# Reading a Binder Interface Through Its Edits: A GNAT Family Acetyltransferase

The target is a GNAT family acetyltransferase protein from *Paeniglutamicibacter gangotriensis*.

Target sequence: MPGHLLLLATIGSGRAVGFVSGVLMRHPDKDPEMFLFELGVDDAYRRRVIAVASIRALARQAVDLGRAGMWTGTGSGNAAALAVYTSLGATVDTESVFIEWNDLAEAFAPDVAPRTSS

Starting binder sequence: SPPPLPSSSPLFQYLLSKAHEVMKDKPGNQNFDDDDGDGGADAGEVTVSVLSKSPITESEADAFLDLLERMRERMQ

Folding the sequences together gives this model.
């Protein structure tokens, strides 16, 4: 998939203990950015250390690819993720909201009365 | 010479889709616990490698899928 990066965190045995994915974002009139998409860690291990290592690696890829910025979103109640991101120098924007449509086809269906089984 | 383009192979796309299946129900697409105390094992030295820059080996794919299976089991 063009514009996607996938990084795998492993330990000495070769066992995978975490992953991070990113999307290369382009803007018409601004420097391109990296979107940190998914970050998963094996909770049998100390997850903060693995998360920090994974984010640093993605950030290095972003810098090497000419991205000046990186952004992500998380739930406002996810204190663990917020602590990791802020420990790495991220700023938190609490004034903006994340807007999503969970089912586009349903949300933007033609305005036709529901089929009645009458 | 310029670095290789990111992979678009069917294997890479399959791995992305499997990752999304595991993560789609996580708030904010992260699986950190709200209280990430010192309860987990010390992973030791962690190496992070880019899968999307070179052909993904069978060993790398197996390791990633094993991780995803462990994470999925913990969601239950």
């Amino acid at each position: 998939m063009p514009g996607h990066l996938l990084l795998l965190a492993t330990i000495g045995s070769g066992r995978a203990v975490g992953f991070v994915s990113g999307v290369l974002m382009r803007h018409p009139d601004k420097d391109p950015e990296m979107f940190l998409f998914e970050l998963g860690v094996d909770d049998a291990y100390r997850r903060r250390v693995i998360a920090v290592a994974s984010i640093r690696a993605l950030a290095r890829q972003a810098v090497d690819l000419g991205r000046a910025g990186m952004w992500t979103g998380t739930g406002s109640g996810n204190a663990a993720a917020l602590a990791v991101y802020t420990s790495l120098g991220a700023t938190v924007d609490t004034e903006s909201v994340f807007i999503e449509w969970n089912d586009l086809a349903e949300a933007f269906a033609p305005d036709v009365a529901p089929r009645t089984s009458s | 010479s310029p670095p290789p383009l990111p992979s678009s192979s069917p294997l890479f796309q399959y791995l992305l889709s499997k990752a999304h299946e595991v993560m789609k129900d996580k708030p904010g697409n992260q699986n950190f616990d709200d209280d990430d105390g010192d309860g987990g094992a010390d992973a030791g030295e962690v190496t992070v490698s880019v899968l999307s820059k070179s052909p993904i080996t069978e060993s790398e794919a197996d390791a990633f899928l094993d991780l995803l299976e462990r994470m999925r089991e913990r969601m239950q």

Every structure and every verdict on binding here comes from computation; nothing was measured at the bench.

## The strand and the two helices

Trial 1 tests Leu51Thr + Phe64Tyr on the starting design, which is the first parent (the best design so far). The pair is predicted to render the binder far less potent at binding the target, so the parent stays. In the parent, Leu51, in the loop after strand 1, pairs backbone to backbone with the target's Leu6 and rests against Leu6 and Leu8. Phe64, on helix 2, covers Leu6, Leu8 and Phe19. The edited binder has no reliable modelled placement, so its new contacts cannot be described. Both edits add a hydroxyl group to a greasy patch, which may be part of the trouble, but the trial cannot separate them.

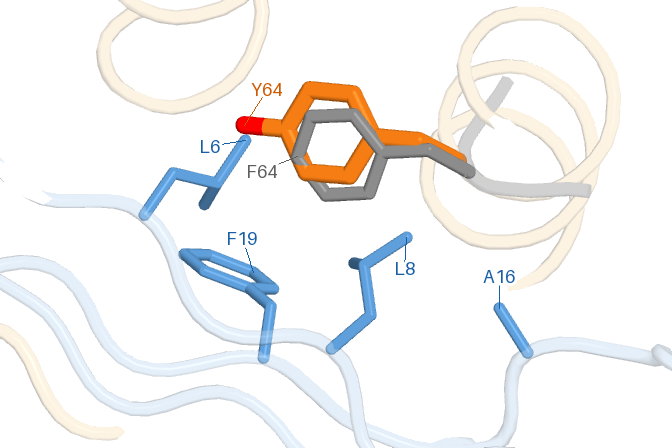
Phe64Tyr beside the target's Leu6, Leu8, Ala16 and Phe19, with the old side chain in gray, the new one in orange and the target's residues in blue. In every panel, a dashed line is a polar contact in that particular model; a bond that most other predictions lack is treated as absent in the text.

Trial 2 tests Phe12Leu + Phe32Met. In the model, the pair renders the binder stickier toward the target, and the edited design becomes the parent. On helix 1, Phe12 touches the target's His4 and Leu6, while Leu12 keeps only Leu6. In the long loop, Phe32 sits among Leu39, Val41, Ala51, Ala80, Ala81 and Val84. Met32 keeps most of that nonpolar company and adds Tyr85. Met32 is still nonpolar but more flexible, so it may settle into this pocket more easily. Since the edits arrive together, neither can be given the credit.

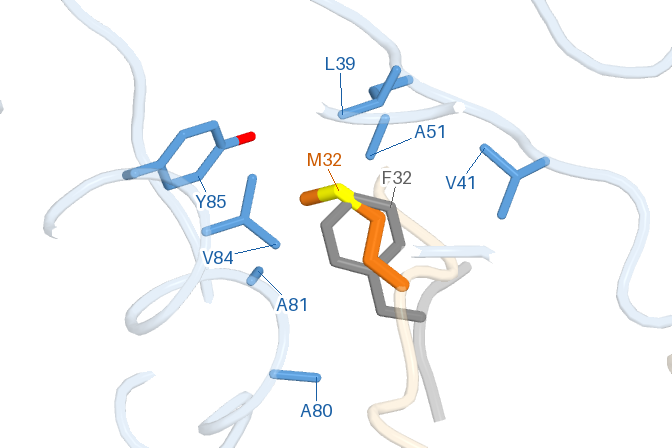
Phe32Met with the target's Leu39, Val41, Ala51, Ala80, Ala81, Val84 and Tyr85.

Trial 3 alters the binder by Val46Glu + Leu51Trp. Its predicted grip on the target is thereby greatly loosened, and the parent is kept. Val46, on strand 1, lies against the target's Ala9 and Ala53; Glu46 holds no lasting contact. Trp51 moves its backbone pairing from Leu6 to Leu8, where it also touches Leu8 and Thr10 and hydrogen-bonds to Thr10. Nearby, Thr47 loses its backbone pairing with Thr10, and Val48 loses Leu7 and Ala9. A charged glutamate is probably a poor substitute for valine beside two alanines, though the share owed to each edit is unknown.

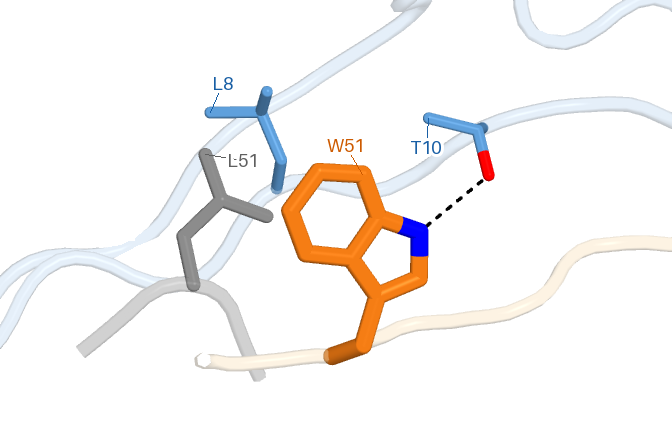
Leu51Trp near the target's Leu8 and Thr10, with the old binder laid onto the new pose.

## The long loop

Trial 4 tests Gly28Phe, which appears, by prediction, to improve binding to the target. The design with Phe28 is the new parent. Gly28, in the loop after helix 1, has no side chain to offer and only grazes the target's Phe37, Gly73, Thr74 and Gly75. Phe28 lies firmly against Gly73, Thr74, Gly75 and Phe98. The neighboring Gln30 pays a price, losing its hydrogen bond to Thr74 and its packing on Tyr85. The likely reason for the net gain is that a large aromatic ring covers a surface that glycine leaves open.

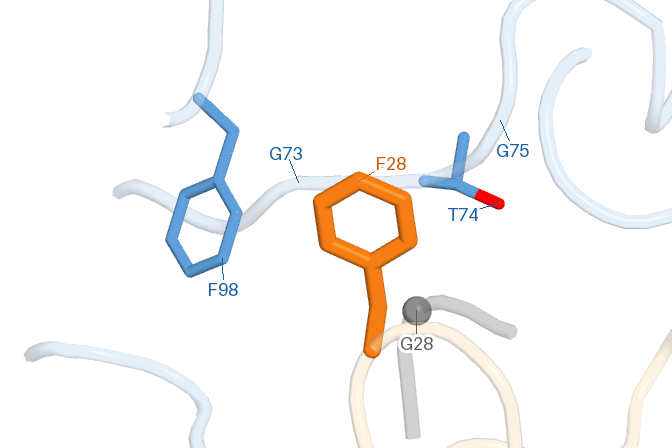
Gly28Phe against the target's Gly73, Thr74, Gly75 and Phe98.

Trial 5 tests Gly39Val + Ala41Val. The outcome: a binder predicted to be tighter than the parent, whose place it takes. Gly39, further along the loop, has no lasting contact with the target. Val39 pairs through its backbone with Ala44 and Arg46 and packs on Ala44 and Tyr45. Ala41 gives up its backbone pairing with Ala44, but as Val41 it keeps Tyr45 and reaches Ile11. Elsewhere in the loop, Asn31 gains a hydrogen bond to the target's Asp43, and the backbone of Asp34 gains one to Arg47. Larger nonpolar side chains probably cover Tyr45 better, but the pair must share the credit.

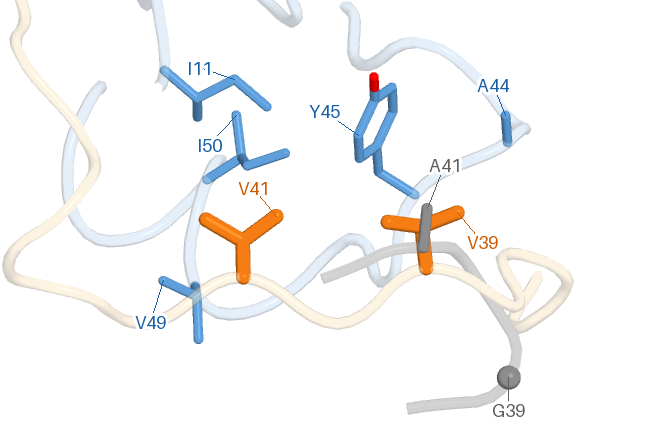
Gly39Val + Ala41Val near the target's Ile11, Ala44, Tyr45, Val49 and Ile50, with the old binder laid onto the new pose.

Trial 6 tests Asp33Gly + Asp34Met, a pair predicted to render the binder less potent at binding the target. The parent stands. Asp33 merely comes near the target's Asn78, while the backbone of Asp34 hydrogen-bonds to Arg47. After the edits, both positions only skim Arg47 and Ala80. The loss spreads: Asp36 drops its salt bridge with Arg47, Met32 no longer touches Arg47, and Asn31 loses Asp43. Removing two negative charges close to a positively charged arginine is a plausible cause, shared between the two edits.

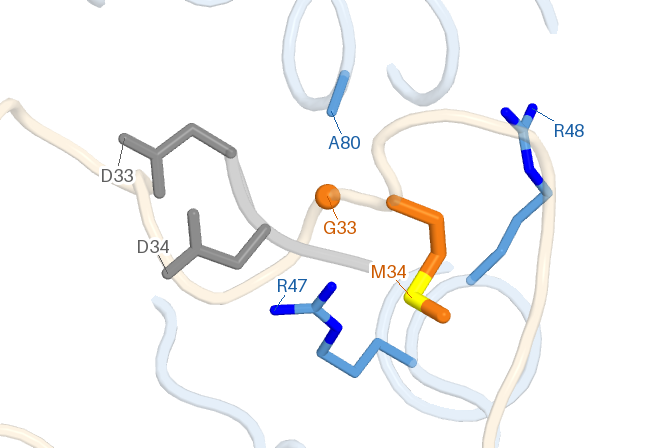
Asp33Gly + Asp34Met near the target's Arg47, Arg48 and Ala80, with the old binder laid onto the new pose.

Trial 7 tests Met32Gln + Glu45Met. In the model, the pair renders the binder far less sticky toward the target, and the parent is unchanged. Met32 fills a pocket formed by the target's Leu39, Arg47, Ala51, Ala81 and Val84; Gln32 comes only lightly near Arg47 and Ala80. Position 45, just before strand 1, has slight contact with Thr10, Ile11 and Gly12 both before and after. Phe28 also lets go of Gly73 and Phe98. Gln32's polarity probably suits the mostly nonpolar pocket badly, although Glu45Met has not been tested alone.

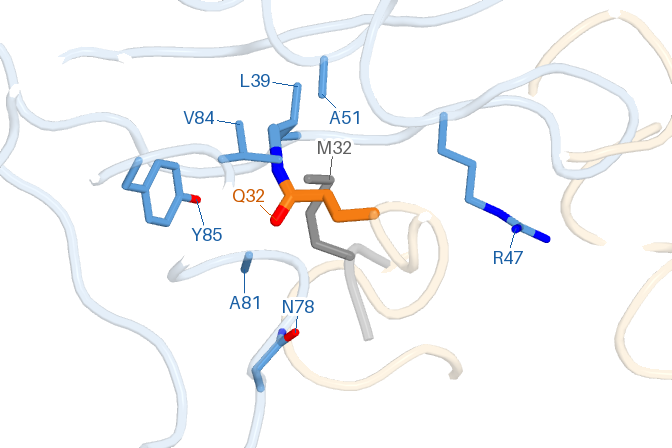
Met32Gln and the target's Leu39, Arg47, Ala51, Asn78, Ala81, Val84 and Tyr85.

Trial 8 alters the binder by Asn29Asp alone. Its predicted grip on the target is thereby greatly loosened, so the parent carries on. Asn29, in the loop beside Phe28, packs on the target's Phe37 and Glu38 and pairs backbone to backbone with Leu39. Asp29 loses all of this and only approaches Asn78. Phe28 is disturbed too, exchanging Gly73, Thr74 and Phe98 for Leu39. The two side chains are nearly the same size, so the likely culprit is the new negative charge, which would sit poorly beside the negatively charged Glu38.

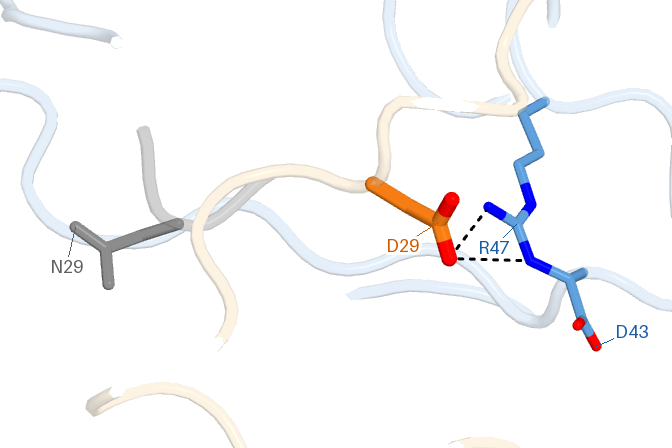
Asn29Asp, with the target's Asp43 and Arg47 drawn and the old binder laid onto the new pose.

Trial 9 tests Gly37Glu + Gly40Ala, which appears, by prediction, to have almost no effect on binding to the target. The parent is retained. Gly37 pairs through its backbone with the target's Asp43; Glu37 gives that up for a salt bridge with Arg46. Gly40 only grazes Arg46, whereas Ala40 packs on both Tyr45 and Arg46. Against these gains, Asp36 loses its salt bridge with Arg47, Met32 loses its contact with Arg47, and Asn31 loses Asp43. New contacts at Arg46 may simply offset those lost nearby.

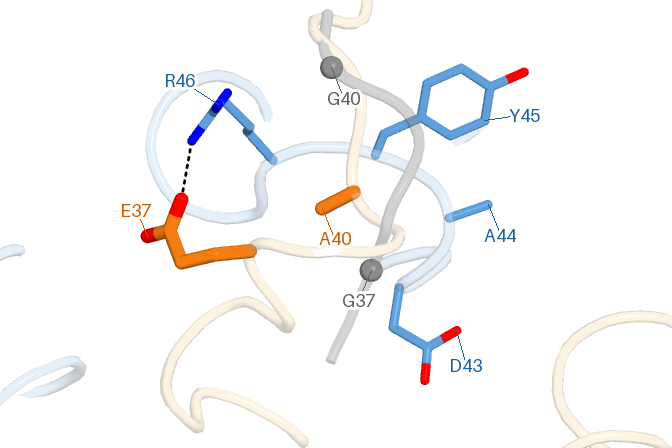
Gly37Glu + Gly40Ala near the target's Asp43, Ala44, Tyr45 and Arg46, with the old binder laid onto the new pose.

## Helix faces and the strand edge

Trial 10 tests Met23Ser. The outcome: a binder predicted to be much looser than the parent, which remains in place. Met23, on helix 1, packs on the target's Phe19, Glu38 and Gly40. Ser23 keeps only Glu38, through a hydrogen bond. The nearby loop also weakens, as Phe28 loses Thr74, Asn29 loses Phe37 and Gln30 loses Leu39. A small, polar serine probably cannot replace the nonpolar bulk that methionine sets against Phe19, and one hydrogen bond does not make up for it.

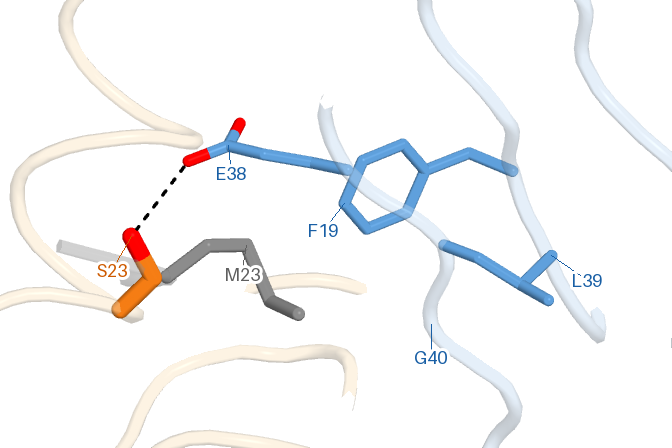
Met23Ser with the target's Phe19, Glu38, Leu39 and Gly40.

Trial 11 tests Leu51Phe, an edit predicted to render the binder far less potent at binding the target. The parent holds. Phe51 repeats every direct contact of Leu51: the backbone pairing with the target's Leu6 and the packing on Leu6 and Leu8. The modelled losses lie in the long loop, where Asn31 lets go of Asp43 and Met32 of Arg47. The contacts do not explain so large a drop. Phenylalanine's greater size may be hard to accommodate here, but that is only a guess.

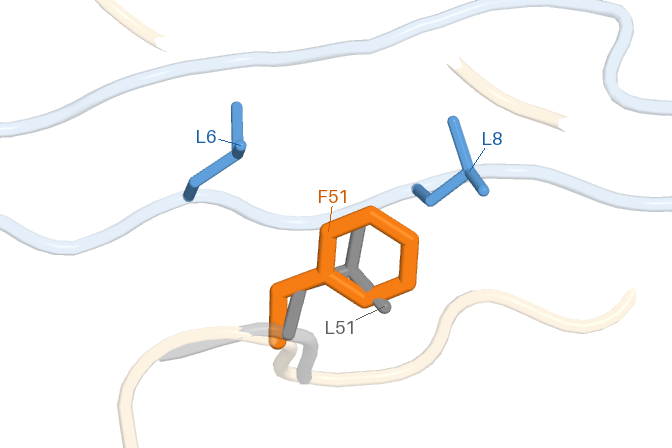
Leu51Phe against the target's Leu6 and Leu8.

Trial 12 tests Ser52Met + Leu67Phe. In the model, the pair renders the binder far less sticky toward the target, and the parent is kept. Ser52, just after strand 1, packs on the target's Leu5, pairs through its backbone with Leu6 and sends a side-chain hydrogen bond to Leu6's backbone. Met52 packs on His4 and Leu5 but loses both hydrogen bonds. On helix 2, Phe67 keeps all of Leu67's contacts, from Ala16 to Phe19 and at Asp42, and adds Gly40 and Val41. Methionine cannot supply serine's side-chain hydrogen bond, which may matter, yet Leu67Phe cannot be cleared of blame.

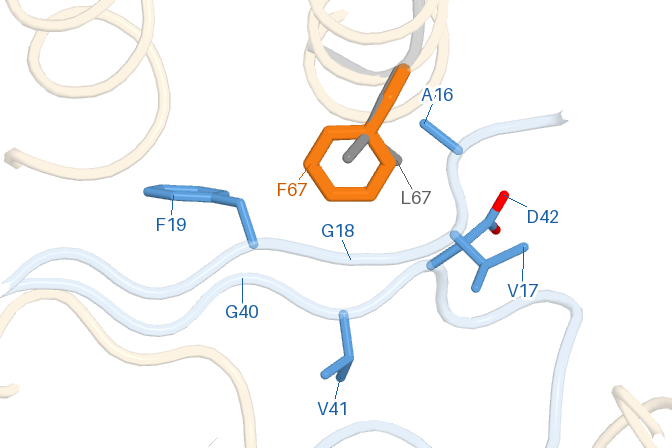
Leu67Phe among the target's Ala16, Val17, Gly18, Phe19, Gly40, Val41 and Asp42.

Trial 13 alters the binder by Ser49Pro. Its predicted grip on the target is thereby loosened, and the parent goes forward unchanged. Ser49, on strand 1, pairs backbone to backbone with the target's Leu8, and Pro49 still does so in the model. The changes appear in the loop: Met32 and Asp34 lose Arg47 and Gly37 loses Asp43, while Val41 gains backbone pairings with Ala44 and Arg46. The direct contact gives no explanation. Proline's rigid ring may suit a strand poorly.

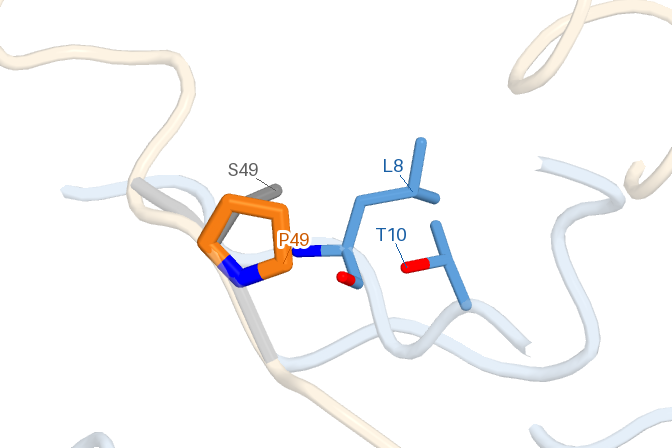
Ser49Pro near the target's Leu8 and Thr10.

## Between the loop and the strand

Trial 14 tests Asn31Tyr + Ser49Thr, which appears, by prediction, to impair binding to the target. The parent survives. Asn31 is a busy loop residue: its backbone bonds with the target's Leu39 and Arg47, and its side chain with Asp43 and the backbone of Val41, while it also packs on Gly40. Tyr31 keeps Leu39 and Asp43 and pairs with Val41 through its backbone, but loses Gly40 and Arg47. Thr49 keeps the pairing with Leu8. Tyrosine is probably too large to reproduce asparagine's compact set of contacts, though the two edits remain unseparated.

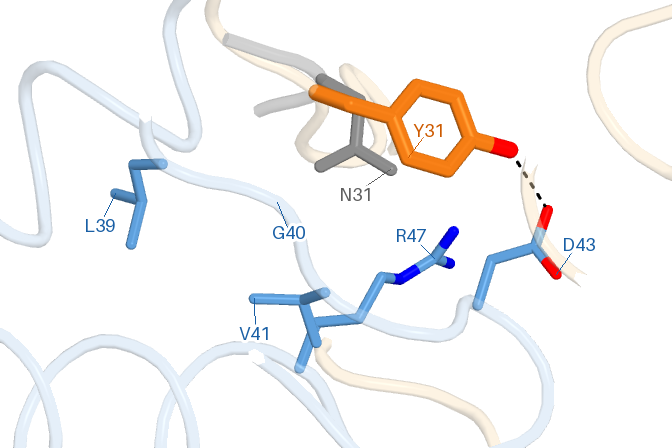
Asn31Tyr with the target's Leu39, Gly40, Val41, Asp43 and Arg47.

Trial 15 tests Asp38Val. The outcome: a binder predicted to be looser than the parent, which is not replaced. Asp38, in the loop, pairs through its backbone with the target's Ala44; Val38 has no lasting contact. Met32 and Asp34 both lose Arg47, although Asn29 gains a hydrogen bond to Glu38. The edit also removes a negative charge from a loop that runs near Arg46 and Arg47, which may contribute.

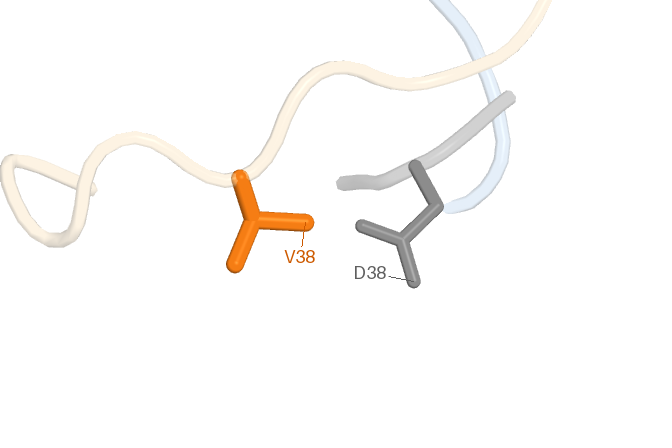
Asp38Val, with the old binder laid onto the new pose and no target residue close enough to be drawn.

Trial 16 tests Ser49Phe + Val50Ile, a pair predicted to render the binder neither clearly more nor clearly less potent at binding the target. The parent is kept. Phe49 preserves the backbone pairing with the target's Leu8 and adds packing on Thr10. Val50, next along strand 1, packs on Leu7 and Gln61, while Ile50 keeps only Gln61. One contact gained and one lost may roughly cancel.

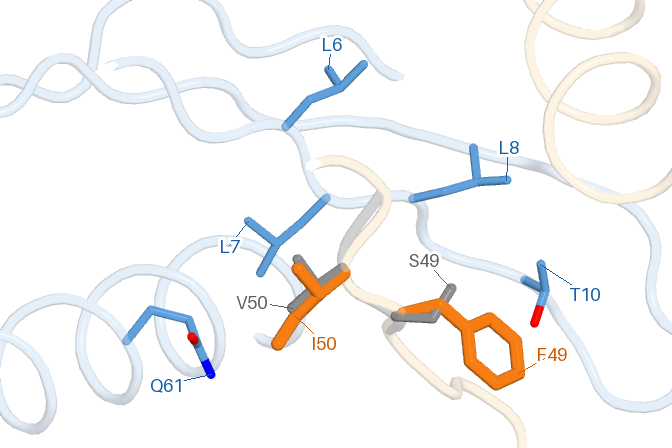
Ser49Phe + Val50Ile near the target's Leu6, Leu7, Leu8, Thr10 and Gln61.

## The loop pocket and the helices

Trial 17 tests Met32Thr + Met71Tyr. In the model, the pair renders the binder far less sticky toward the target, and the parent persists. Thr32 only brushes Arg47, Asn78, Ala80 and Ala81, leaving the pocket that Met32 fills. On helix 2, Met71 packs on the target's Phe19, Gly40 and Val41, but Tyr71 has no lasting contact. Phe28 also loses Gly73 and Thr74. Threonine is shorter and more polar than methionine, which would fit the losses at position 32, but Met71Tyr may be equally responsible.

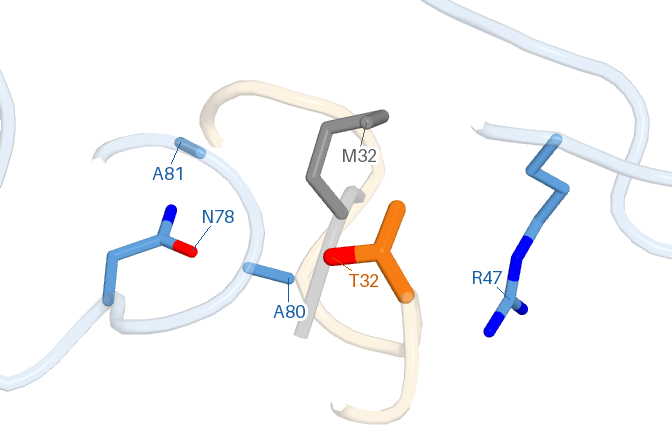
Met32Thr near the target's Arg47, Asn78, Ala80 and Ala81, with the old binder laid onto the new pose.

Trial 18 alters the binder by Leu15Ile + Thr47Ile. Its predicted grip on the target is thereby greatly loosened, and the parent remains. Leu15, on helix 1, packs on the target's Leu6, which Ile15 scarcely reaches. On strand 1, Ile47 keeps both of Thr47's backbone bonds to Thr10. Helix 1 loses more: Gln13 leaves Met1 and Leu16 leaves His4. Isoleucine's different branching may fit Leu6 less well, but these contacts only partly explain a large drop.

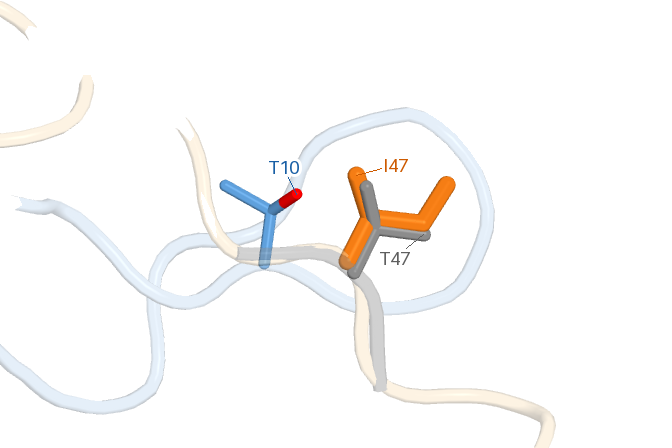
Thr47Ile beside the target's Thr10.

Trial 19 tests Ala19Lys, which appears, by prediction, to impair binding to the target severely. The parent is not displaced. Ala19, on helix 1, packs on the target's Phe19. Lys19 keeps that contact and adds Glu38, including a salt bridge. Yet along the same helix, Leu12 loses Leu6, Gln13 loses Met1 and Leu16 loses His4. The long lysine side chain may crowd a place suited to a small one, at a cost that the new salt bridge does not repay.

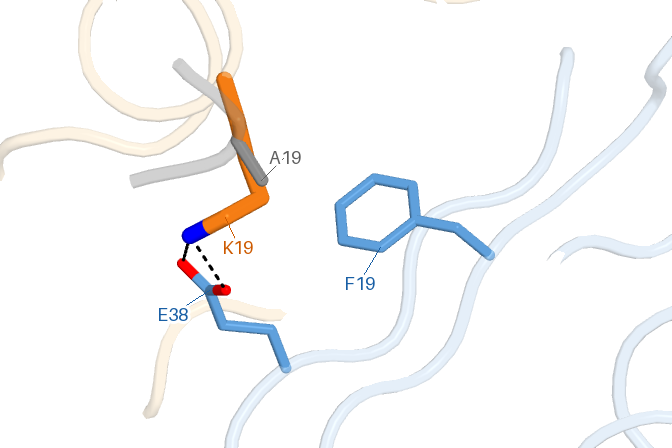
Ala19Lys with the target's Phe19 and Glu38.

## The final design

The best design overall is the parent set in trial 5. It carries Phe12Leu, Gly28Phe, Phe32Met, Gly39Val and Ala41Val, and is predicted to bind far better than the starting design.

Final binder sequence: SPPPLPSSSPLLQYLLSKAHEVMKDKPFNQNMDDDDGDVGVDAGEVTVSVLSKSPITESEADAFLDLLERMRERMQ

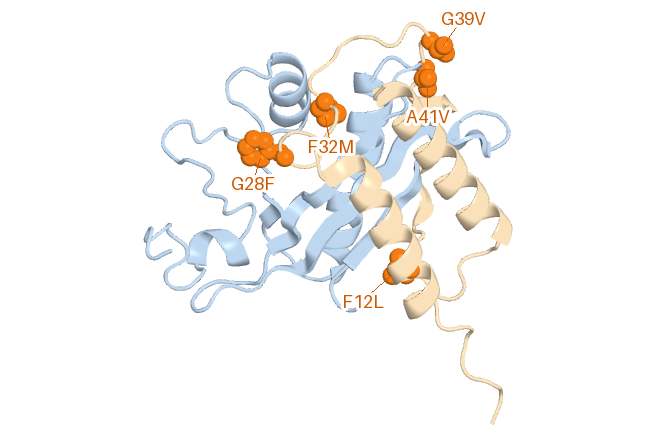
The whole final complex, with the target in pale blue, the binder in pale orange and the side chains that differ from the start as orange spheres.

## What this target wants from a binder

The predictions favor a nonpolar core. On helix 1, Met23 should stay large and nonpolar against the target's Phe19, and position 19 should stay small. Leu51 looks exacting: phenylalanine fails there alone, and threonine and tryptophan fail in pairs. Phe64, Leu67 and Met71 line the same core on helix 2, but their edits always came with others, so keeping them is the cautious choice.

In the long loop, the clearest single gain is an aromatic side chain at position 28, over Gly73, Thr74 and Phe98. Asn29 should stay uncharged beside Glu38. Position 32 seems to want methionine in its pocket, with glutamine and threonine best avoided, though both were tested in pairs. Valines at 39 and 41 are favored together, near Tyr45.

Around Arg46 and Arg47, the predictions favor keeping the loop's aspartates. Still, trial 9 loses the Asp36 salt bridge at little net cost, so no single contact there is decisive. On strand 1, backbone pairing does much of the work. Position 49 seems to accept phenylalanine but not proline, and a charge at position 46 is best avoided. The broad lesson is to fill the nonpolar surfaces with side chains of the right size, and not to expect one new polar contact to pay for a lost fit.